Student: The target is an exonuclease from Prevotellaceae: MSSFQKYLFFDTETTGIPQNYKAPCTDINNWPRLIQLGWLLTDAEGQILSEGNHIVRPEGFEIPKAASDVHGITTEIALAEGQSLLDVIFAFGTDLNRSDCVVGHNLDYDLHVLGAEYVRLGYDSRIMFARPTLCTMQATIDYCNIPGAYGPKWPKLMELYTKLFGKGFDGAHDAMADIVATKECFFELLRRGIVRLQ

The starting nanobody is: QVQLVESGGGLVQPGGRLRLSCAASGFTLPIGAMQWYRQSPGTERELVAAIYFSGGLTDYGDSVKGRFTISRDNAKTTVYLEMNSLKPEDTATYYCSAWSGFVQYWGRGTQVTVSS

In silico complex, binder last:
Amino acid sequence: MSSFQKYLFFDTETTGIPQNYKAPCTDINNWPRLIQLGWLLTDAEGQILSEGNHIVRPEGFEIPKAASDVHGITTEIALAEGQSLLDVIFAFGTDLNRSDCVVGHNLDYDLHVLGAEYVRLGYDSRIMFARPTLCTMQATIDYCNIPGAYGPKWPKLMELYTKLFGKGFDGAHDAMADIVATKECFFELLRRGIVRLQ
Amino acid sequence: QVQLVESGGGLVQPGGRLRLSCAASGFTLPIGAMQWYRQSPGTERELVAAIYFSGGLTDYGDSVKGRFTISRDNAKTTVYLEMNSLKPEDTATYYCSAWSGFVQYWGRGTQVTVSS
Repeated sequence: MSSFQKYLFFDTETTGIPQNYKAPCTDINNWPRLIQLGWLLTDAEGQILSEGNHIVRPEGFEIPKAASDVHGITTEIALAEGQSLLDVIFAFGTDLNRSDCVVGHNLDYDLHVLGAEYVRLGYDSRIMFARPTLCTMQATIDYCNIPGAYGPKWPKLMELYTKLFGKGFDGAHDAMADIVATKECFFELLRRGIVRLQ
Repeated sequence: QVQLVESGGGLVQPGGRLRLSCAASGFTLPIGAMQWYRQSPGTERELVAAIYFSGGLTDYGDSVKGRFTISRDNAKTTVYLEMNSLKPEDTATYYCSAWSGFVQYWGRGTQVTVSS
């Protein structure tokens, strides 16, 4: 049983994909820009203690159509409705600082996207990697056991969710719906003993 | 040296109002967030309100929404908490906090007591 008392779940929408998934956060030209940040802070029982969901105003760049086709946030929407990056980062940092463990589906990508934004603001990205983490995607490759060209594929969130609960969840690809689904998967995986924390 | 100095606490009757102030000084990096926390004996310190760098984003604890308002002076060095419709449950030590360079700084606290 984990001794962790508070879990932070987060997910990002961005301008695209990196050129190199193995690059450090300090290679800021490699990593896409943050467009939306969503998070939940929970206790050990999964009760929500705090949350955020903010579109980030794009300063000095535009959101490519390929990205907005996926997440629905155009440059015009983000300029009209977005909060400053600095405000969103500090709001997130308040809950990150309260957490014992960070959880996400394909988490390493989101950690690097956000870490690169810390670097662009002149801050130390190591804060993003200071806590224990669990990636629900990586932790469940063998559990999901979905055939792929080079062994079991990396499961999509909906595939993991459906395997655990026998049904899909509403609002897939909505930032908060995906984070809530990730939270539900995580606590069920702990309950079944499929994943283990230190 | 960094300092956060709270003022404005005291004894007030239920339904009353108070205004807390917190003056920040000695910071060399920009203050990204200023916050009020509170703590009663035997409880965890809880977030009451936050105001972020631009002043356009604020957060409130569920138990104080609609009753408390956080604001900041134009120089961004003093944060205020306007507390209205005070209840005995609001009795606590109130702490000012500031984030600078992702280091969290704390004031010494000011006592608020809501009692008849």

Tutor: The structures, and every verdict on whether binding rises, falls or holds, are computed rather than measured.

Student: Numbering sequentially along each chain, what does p.Tyr52Phe/p.Phe53Ala do in the binder's CDR2?

Tutor: Tyr52 rests against target Asp87, Phe90 and Ala91, while Phe53 touches target Leu86 and makes a backbone hydrogen bond to Asp87. The pair is predicted to weaken binding greatly, and no reliable bound arrangement emerges. Losing the hydroxyl at 52, the ring at 53, or both could be responsible.

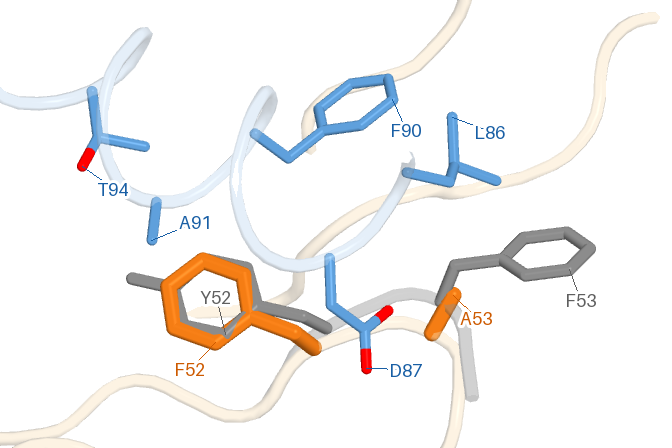
Binder p.Tyr52Phe/p.Phe53Ala near target Leu86, Asp87 and Phe90, with old side chains gray, new ones orange and target residues blue. In every panel, a dashed line is a polar contact in that particular model; the text counts only contacts that most of the models share.

Student: What about p.Tyr52Asn alone?

Tutor: This replaces the ring lying against target Asp87, Phe90 and Ala91. Predicted binding is far weaker than for the starting design, and the nanobody cannot be placed with confidence. Asparagine is probably too short and polar to cover that stretch of helix.

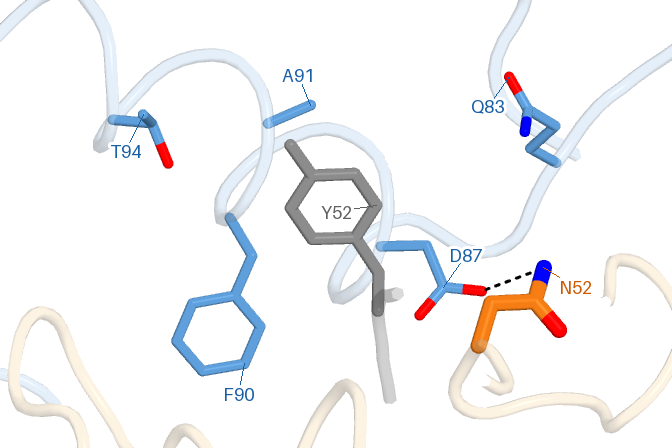
Binder p.Tyr52Asn beside target Asp87, Phe90 and Ala91.

Student: How does p.Leu57Ile/p.Trp99Val fare?

Tutor: Leu57 in CDR2 touches target His54 and Asp87, and Trp99 in CDR3 touches target Phe90 and Asn97. This variant is predicted to strengthen binding and becomes the working design. Ile57 keeps leucine's partners and adds target Gln83, Val88 and Ala91, while Val99 retains only Phe90. Binder Tyr52 gains packing and a hydrogen bond with target Thr94, and binder Gly56 a backbone hydrogen bond to Asp87. The new side chains may let CDR2 settle closer, though neither mutation can be credited alone.

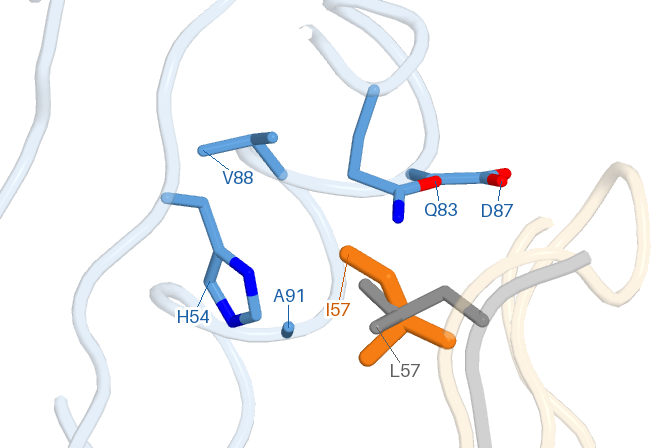
Binder p.Leu57Ile among target His54, Gln83, Asp87, Val88 and Ala91.

Student: And p.Gly56Arg, in CDR2?

Tutor: Gly56 makes that backbone hydrogen bond to target Asp87. Arginine is predicted to strengthen binding, so it joins the working design. Yet it only grazes target Gln83 and Asp87. Elsewhere, binder Ala33 now meets target Phe90, and binder Ile57 leaves target Ala91. These contacts do not clearly explain the gain.

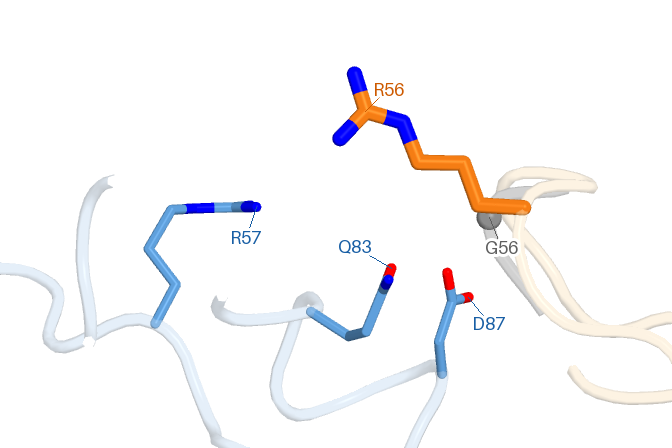
Binder p.Gly56Arg with target Arg57, Gln83 and Asp87.

Student: What happens with p.Gly32Trp/p.Ile57Tyr?

Tutor: Gly32 in CDR1 hardly reaches target Phe90, and Ile57 sits against target His54, Gln83 and Asp87. Together the mutations are predicted to weaken binding sharply. Trp32 contacts target Leu86, Ile89, Phe90 and Tyr123, hydrogen bonding to the last, while Tyr57 keeps only Gln83. The nanobody shifts, gaining contacts through its Leu29 and Pro30. It loses the hydrogen bond from its Gln35 to target Thr94, the salt bridge from its Glu44 to target Lys6, and the packing of its Leu47 against target Arg98. The new CDR1 contacts apparently cannot make up for those losses.

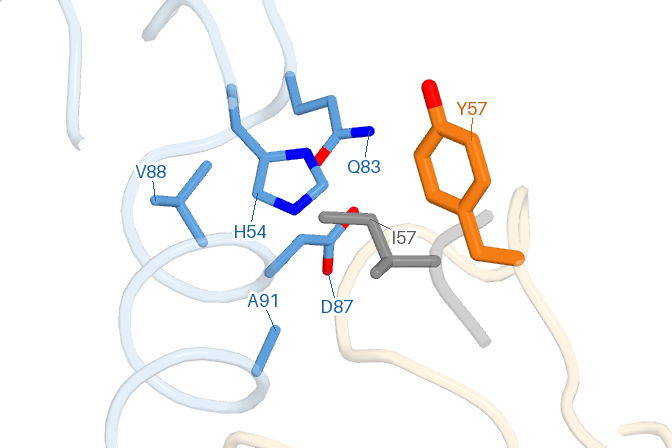
Binder p.Ile57Tyr near target His54, Gln83 and Asp87.

Student: What does p.Ala33Pro do in CDR1?

Tutor: Ala33 lies against target Phe90. Proline is predicted to weaken binding severely, leaving no dependable model of the complex. Its ring restricts the backbone and removes an amide hydrogen, either of which might distort the loop.

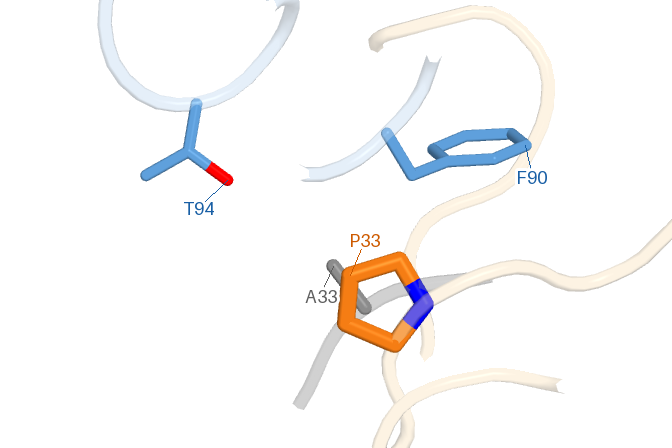
Binder p.Ala33Pro beside target Phe90 and Thr94.

Student: And p.Tyr52Phe by itself?

Tutor: In the working design, Tyr52 touches target Asp87, Phe90, Ala91 and Thr94, and hydrogen bonds to Thr94. Removing its hydroxyl is predicted to weaken binding greatly. Phe52 loses that bond and the Asp87 contact but keeps the others. Binder Asp59 gains a hydrogen bond to target Ser50 while approaching the like charge of target Asp95. The hydroxyl probably helps seat the ring on this partly polar helix, and repulsion may add to the cost.

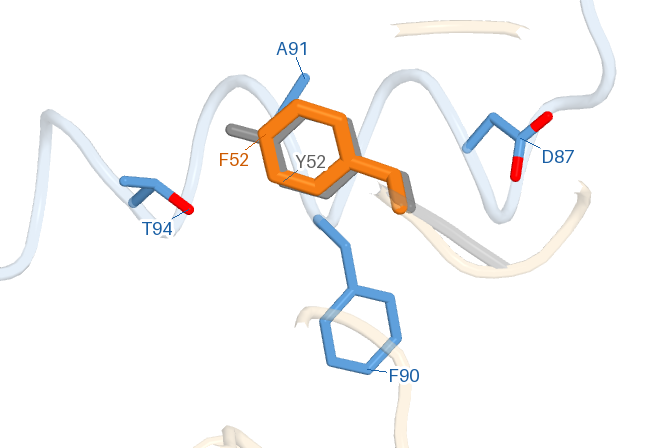
Binder p.Tyr52Phe with target Asp87, Phe90, Ala91 and Thr94.

Student: How about p.Ala33Gly?

Tutor: That removes the methyl group next to target Phe90. Binding is predicted to weaken steeply, and the nanobody's placement becomes uncertain. Since proline also fares badly, alanine seems to offer a useful combination of a small nonpolar contact and a backbone that is neither loose nor locked.

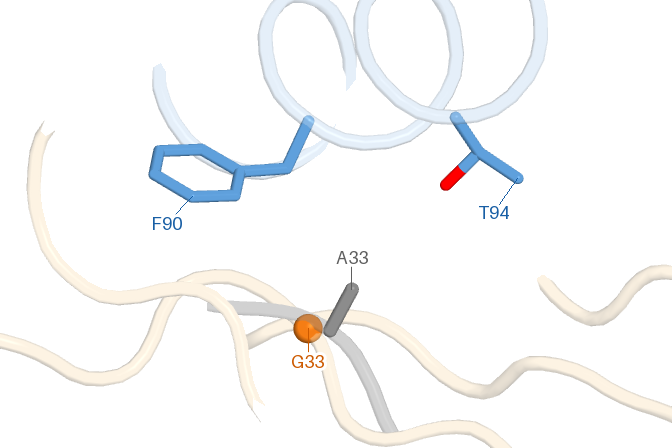
Binder p.Ala33Gly beside target Phe90 and Thr94.

Student: What comes of p.Phe102Thr in CDR3?

Tutor: Phe102 nestles among target Ile89, Phe90, Tyr118 and Tyr123. The mutation is predicted to strengthen binding and is carried into the working design. Thr102 touches target Tyr118 and Ile127. A smaller side chain may fit this hydrophobic patch with less crowding, although the contacts alone do not establish why it helps.

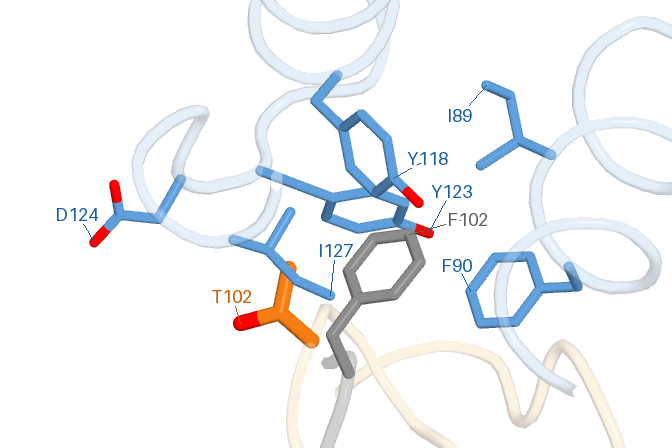
Binder p.Phe102Thr among target Phe90, Tyr118, Tyr123 and Ile127.

Student: And next door, p.Gly101Asp?

Tutor: Gly101 only brushes target Phe90 and Tyr123. Predicted binding is essentially unchanged, so the working design keeps glycine. Asp101 leans on Tyr123 and hydrogen bonds to the backbone of target Asp124. The cost of stripping water from a carboxylate may cancel those gains.

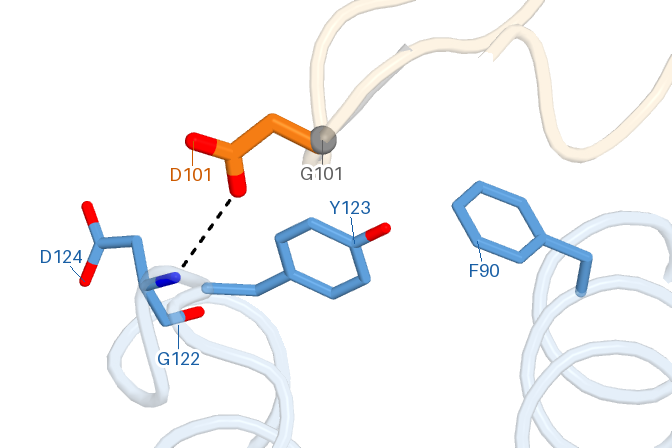
Binder p.Gly101Asp near target Phe90, Tyr123 and Asp124.

Student: What does p.Ser54Leu do in CDR2?

Tutor: Ser54 hydrogen bonds to target Asp87 through both backbone and side chain. Leucine is predicted to weaken binding drastically, with no trustworthy bound structure. It has no hydroxyl to offer the carboxylate, and its bulk may also interfere.

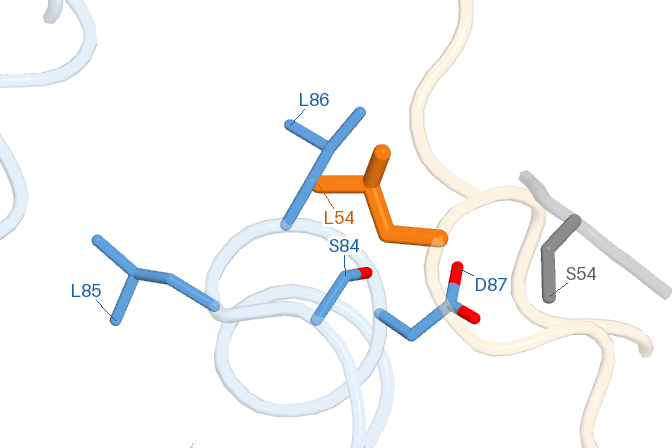
Binder p.Ser54Leu, laid onto the working design's pose, near target Leu86 and Asp87.

Student: And p.Ser54Arg?

Tutor: The same serine, hydrogen bonded to target Asp87, now gives way to a positive charge. This too is predicted to weaken binding greatly, and the complex cannot be modelled confidently. Taken with leucine, it suggests that a short hydrogen bond donor matters more here than an opposite charge.

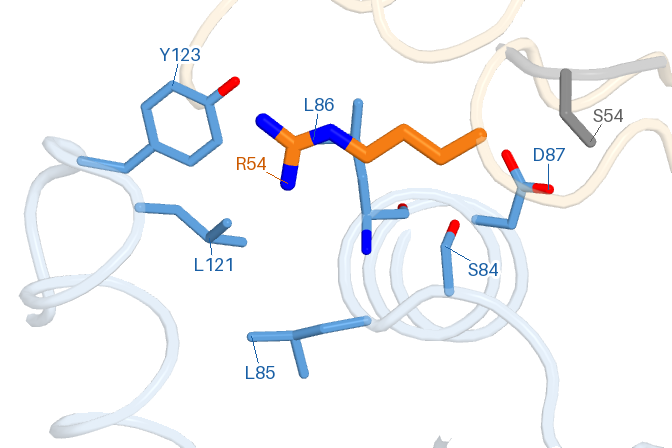
Binder p.Ser54Arg, laid onto the working design's pose, near target Leu86, Asp87 and Tyr123.

Student: How does p.Arg56Pro turn out?

Tutor: Arg56 makes only glancing contact with target Gln83 and Asp87. Proline is predicted to weaken binding by a wide margin, leaving the nanobody's position unresolved. Both glycine and arginine are accommodated here, so the likely problem is that proline's constrained backbone disturbs the CDR2 turn.

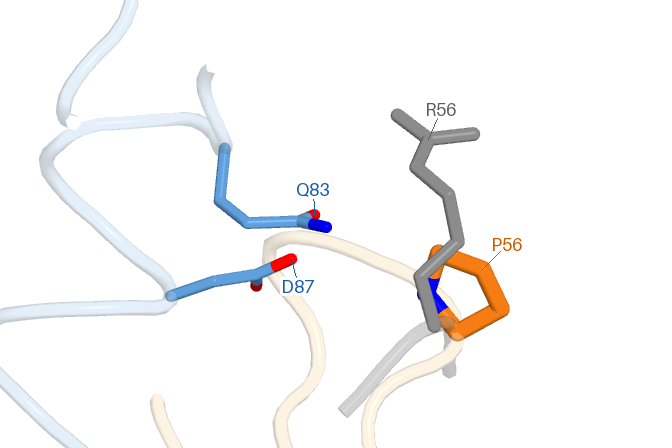
Binder p.Arg56Pro, laid onto the working design's pose, near target Gln83 and Asp87.

Student: What about p.Gly101Ala?

Tutor: Gly101, again, scarcely meets target Phe90 and Tyr123. Alanine is predicted to leave binding about the same and is not kept. It rests against Tyr123, as aspartate does, so that extra contact appears to be worth little.

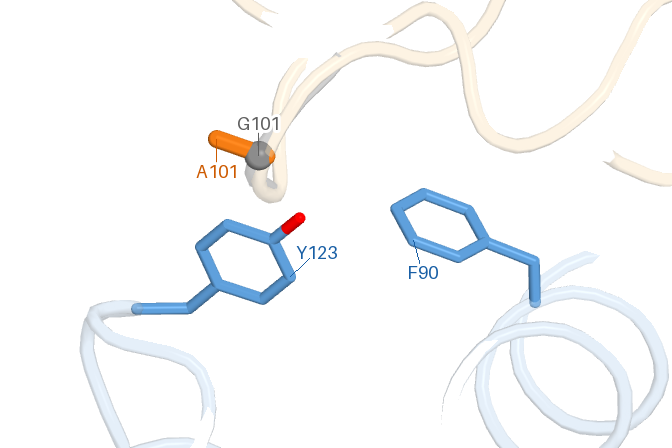
Binder p.Gly101Ala beside target Phe90 and Tyr123.

Student: And p.Val99Leu in CDR3?

Tutor: Val99 touches target Phe90. Predicted binding holds roughly steady, and valine stays. Leu99 reaches target Gly93 as well as Phe90. Binder Gln104 gains a hydrogen bond to target Asn97, while binder Tyr52 loses its bond to target Thr94. These changes may balance, which also cautions against explaining the preference for tyrosine at 52 by that bond alone.

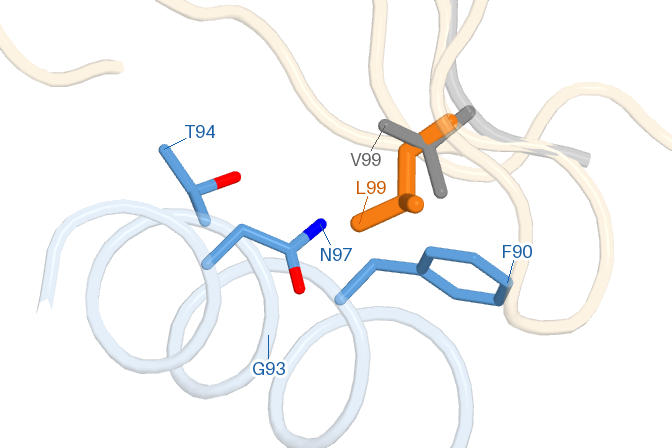
Binder p.Val99Leu with target Phe90, Gly93, Thr94 and Asn97.

Student: Which design is best overall?

Tutor: The one carrying p.Gly56Arg/p.Leu57Ile/p.Trp99Val/p.Phe102Thr. The combination is predicted to strengthen binding greatly over the start, with a confidently modelled interface. Its sequence is: QVQLVESGGGLVQPGGRLRLSCAASGFTLPIGAMQWYRQSPGTERELVAAIYFSGRITDYGDSVKGRFTISRDNAKTTVYLEMNSLKPEDTATYYCSAVSGTVQYWGRGTQVTVSS

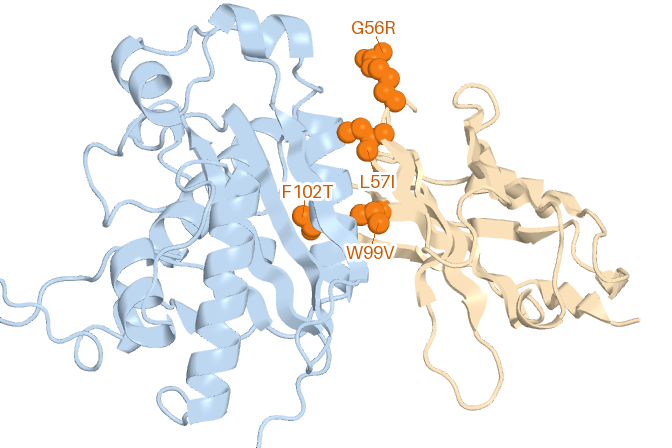
The whole final complex, with the target pale blue, the binder pale orange and side chains that differ from the start as orange spheres.

Student: So what does this target want from a binder?

Tutor: The predictions favor a close fit along the target helix bearing Asp87, Phe90 and Thr94. On the binder, that means a small hydrogen bond donor, Ser54, for Asp87; an aromatic ring with its hydroxyl, Tyr52, across the helix; and a methyl group, Ala33, against Phe90. Binder Phe53 covers target Leu86, while binder Gln35, Glu44 and Leu47 engage target Thr94, Lys6 and Arg98, though none of these is tested alone.

Around that core, they favor the binder's branched aliphatic pair Ile57 and Val99, with leucine about as good at 99, along with compact Thr102 and, for unclear reasons, Arg56. Position 101 accepts glycine, alanine or aspartate. They argue against proline at 33 or 56, glycine at 33, phenylalanine or asparagine at 52, long side chains at 54, and large aromatics at 32 and 57 together, which add CDR1 contacts but shift the nanobody off existing ones.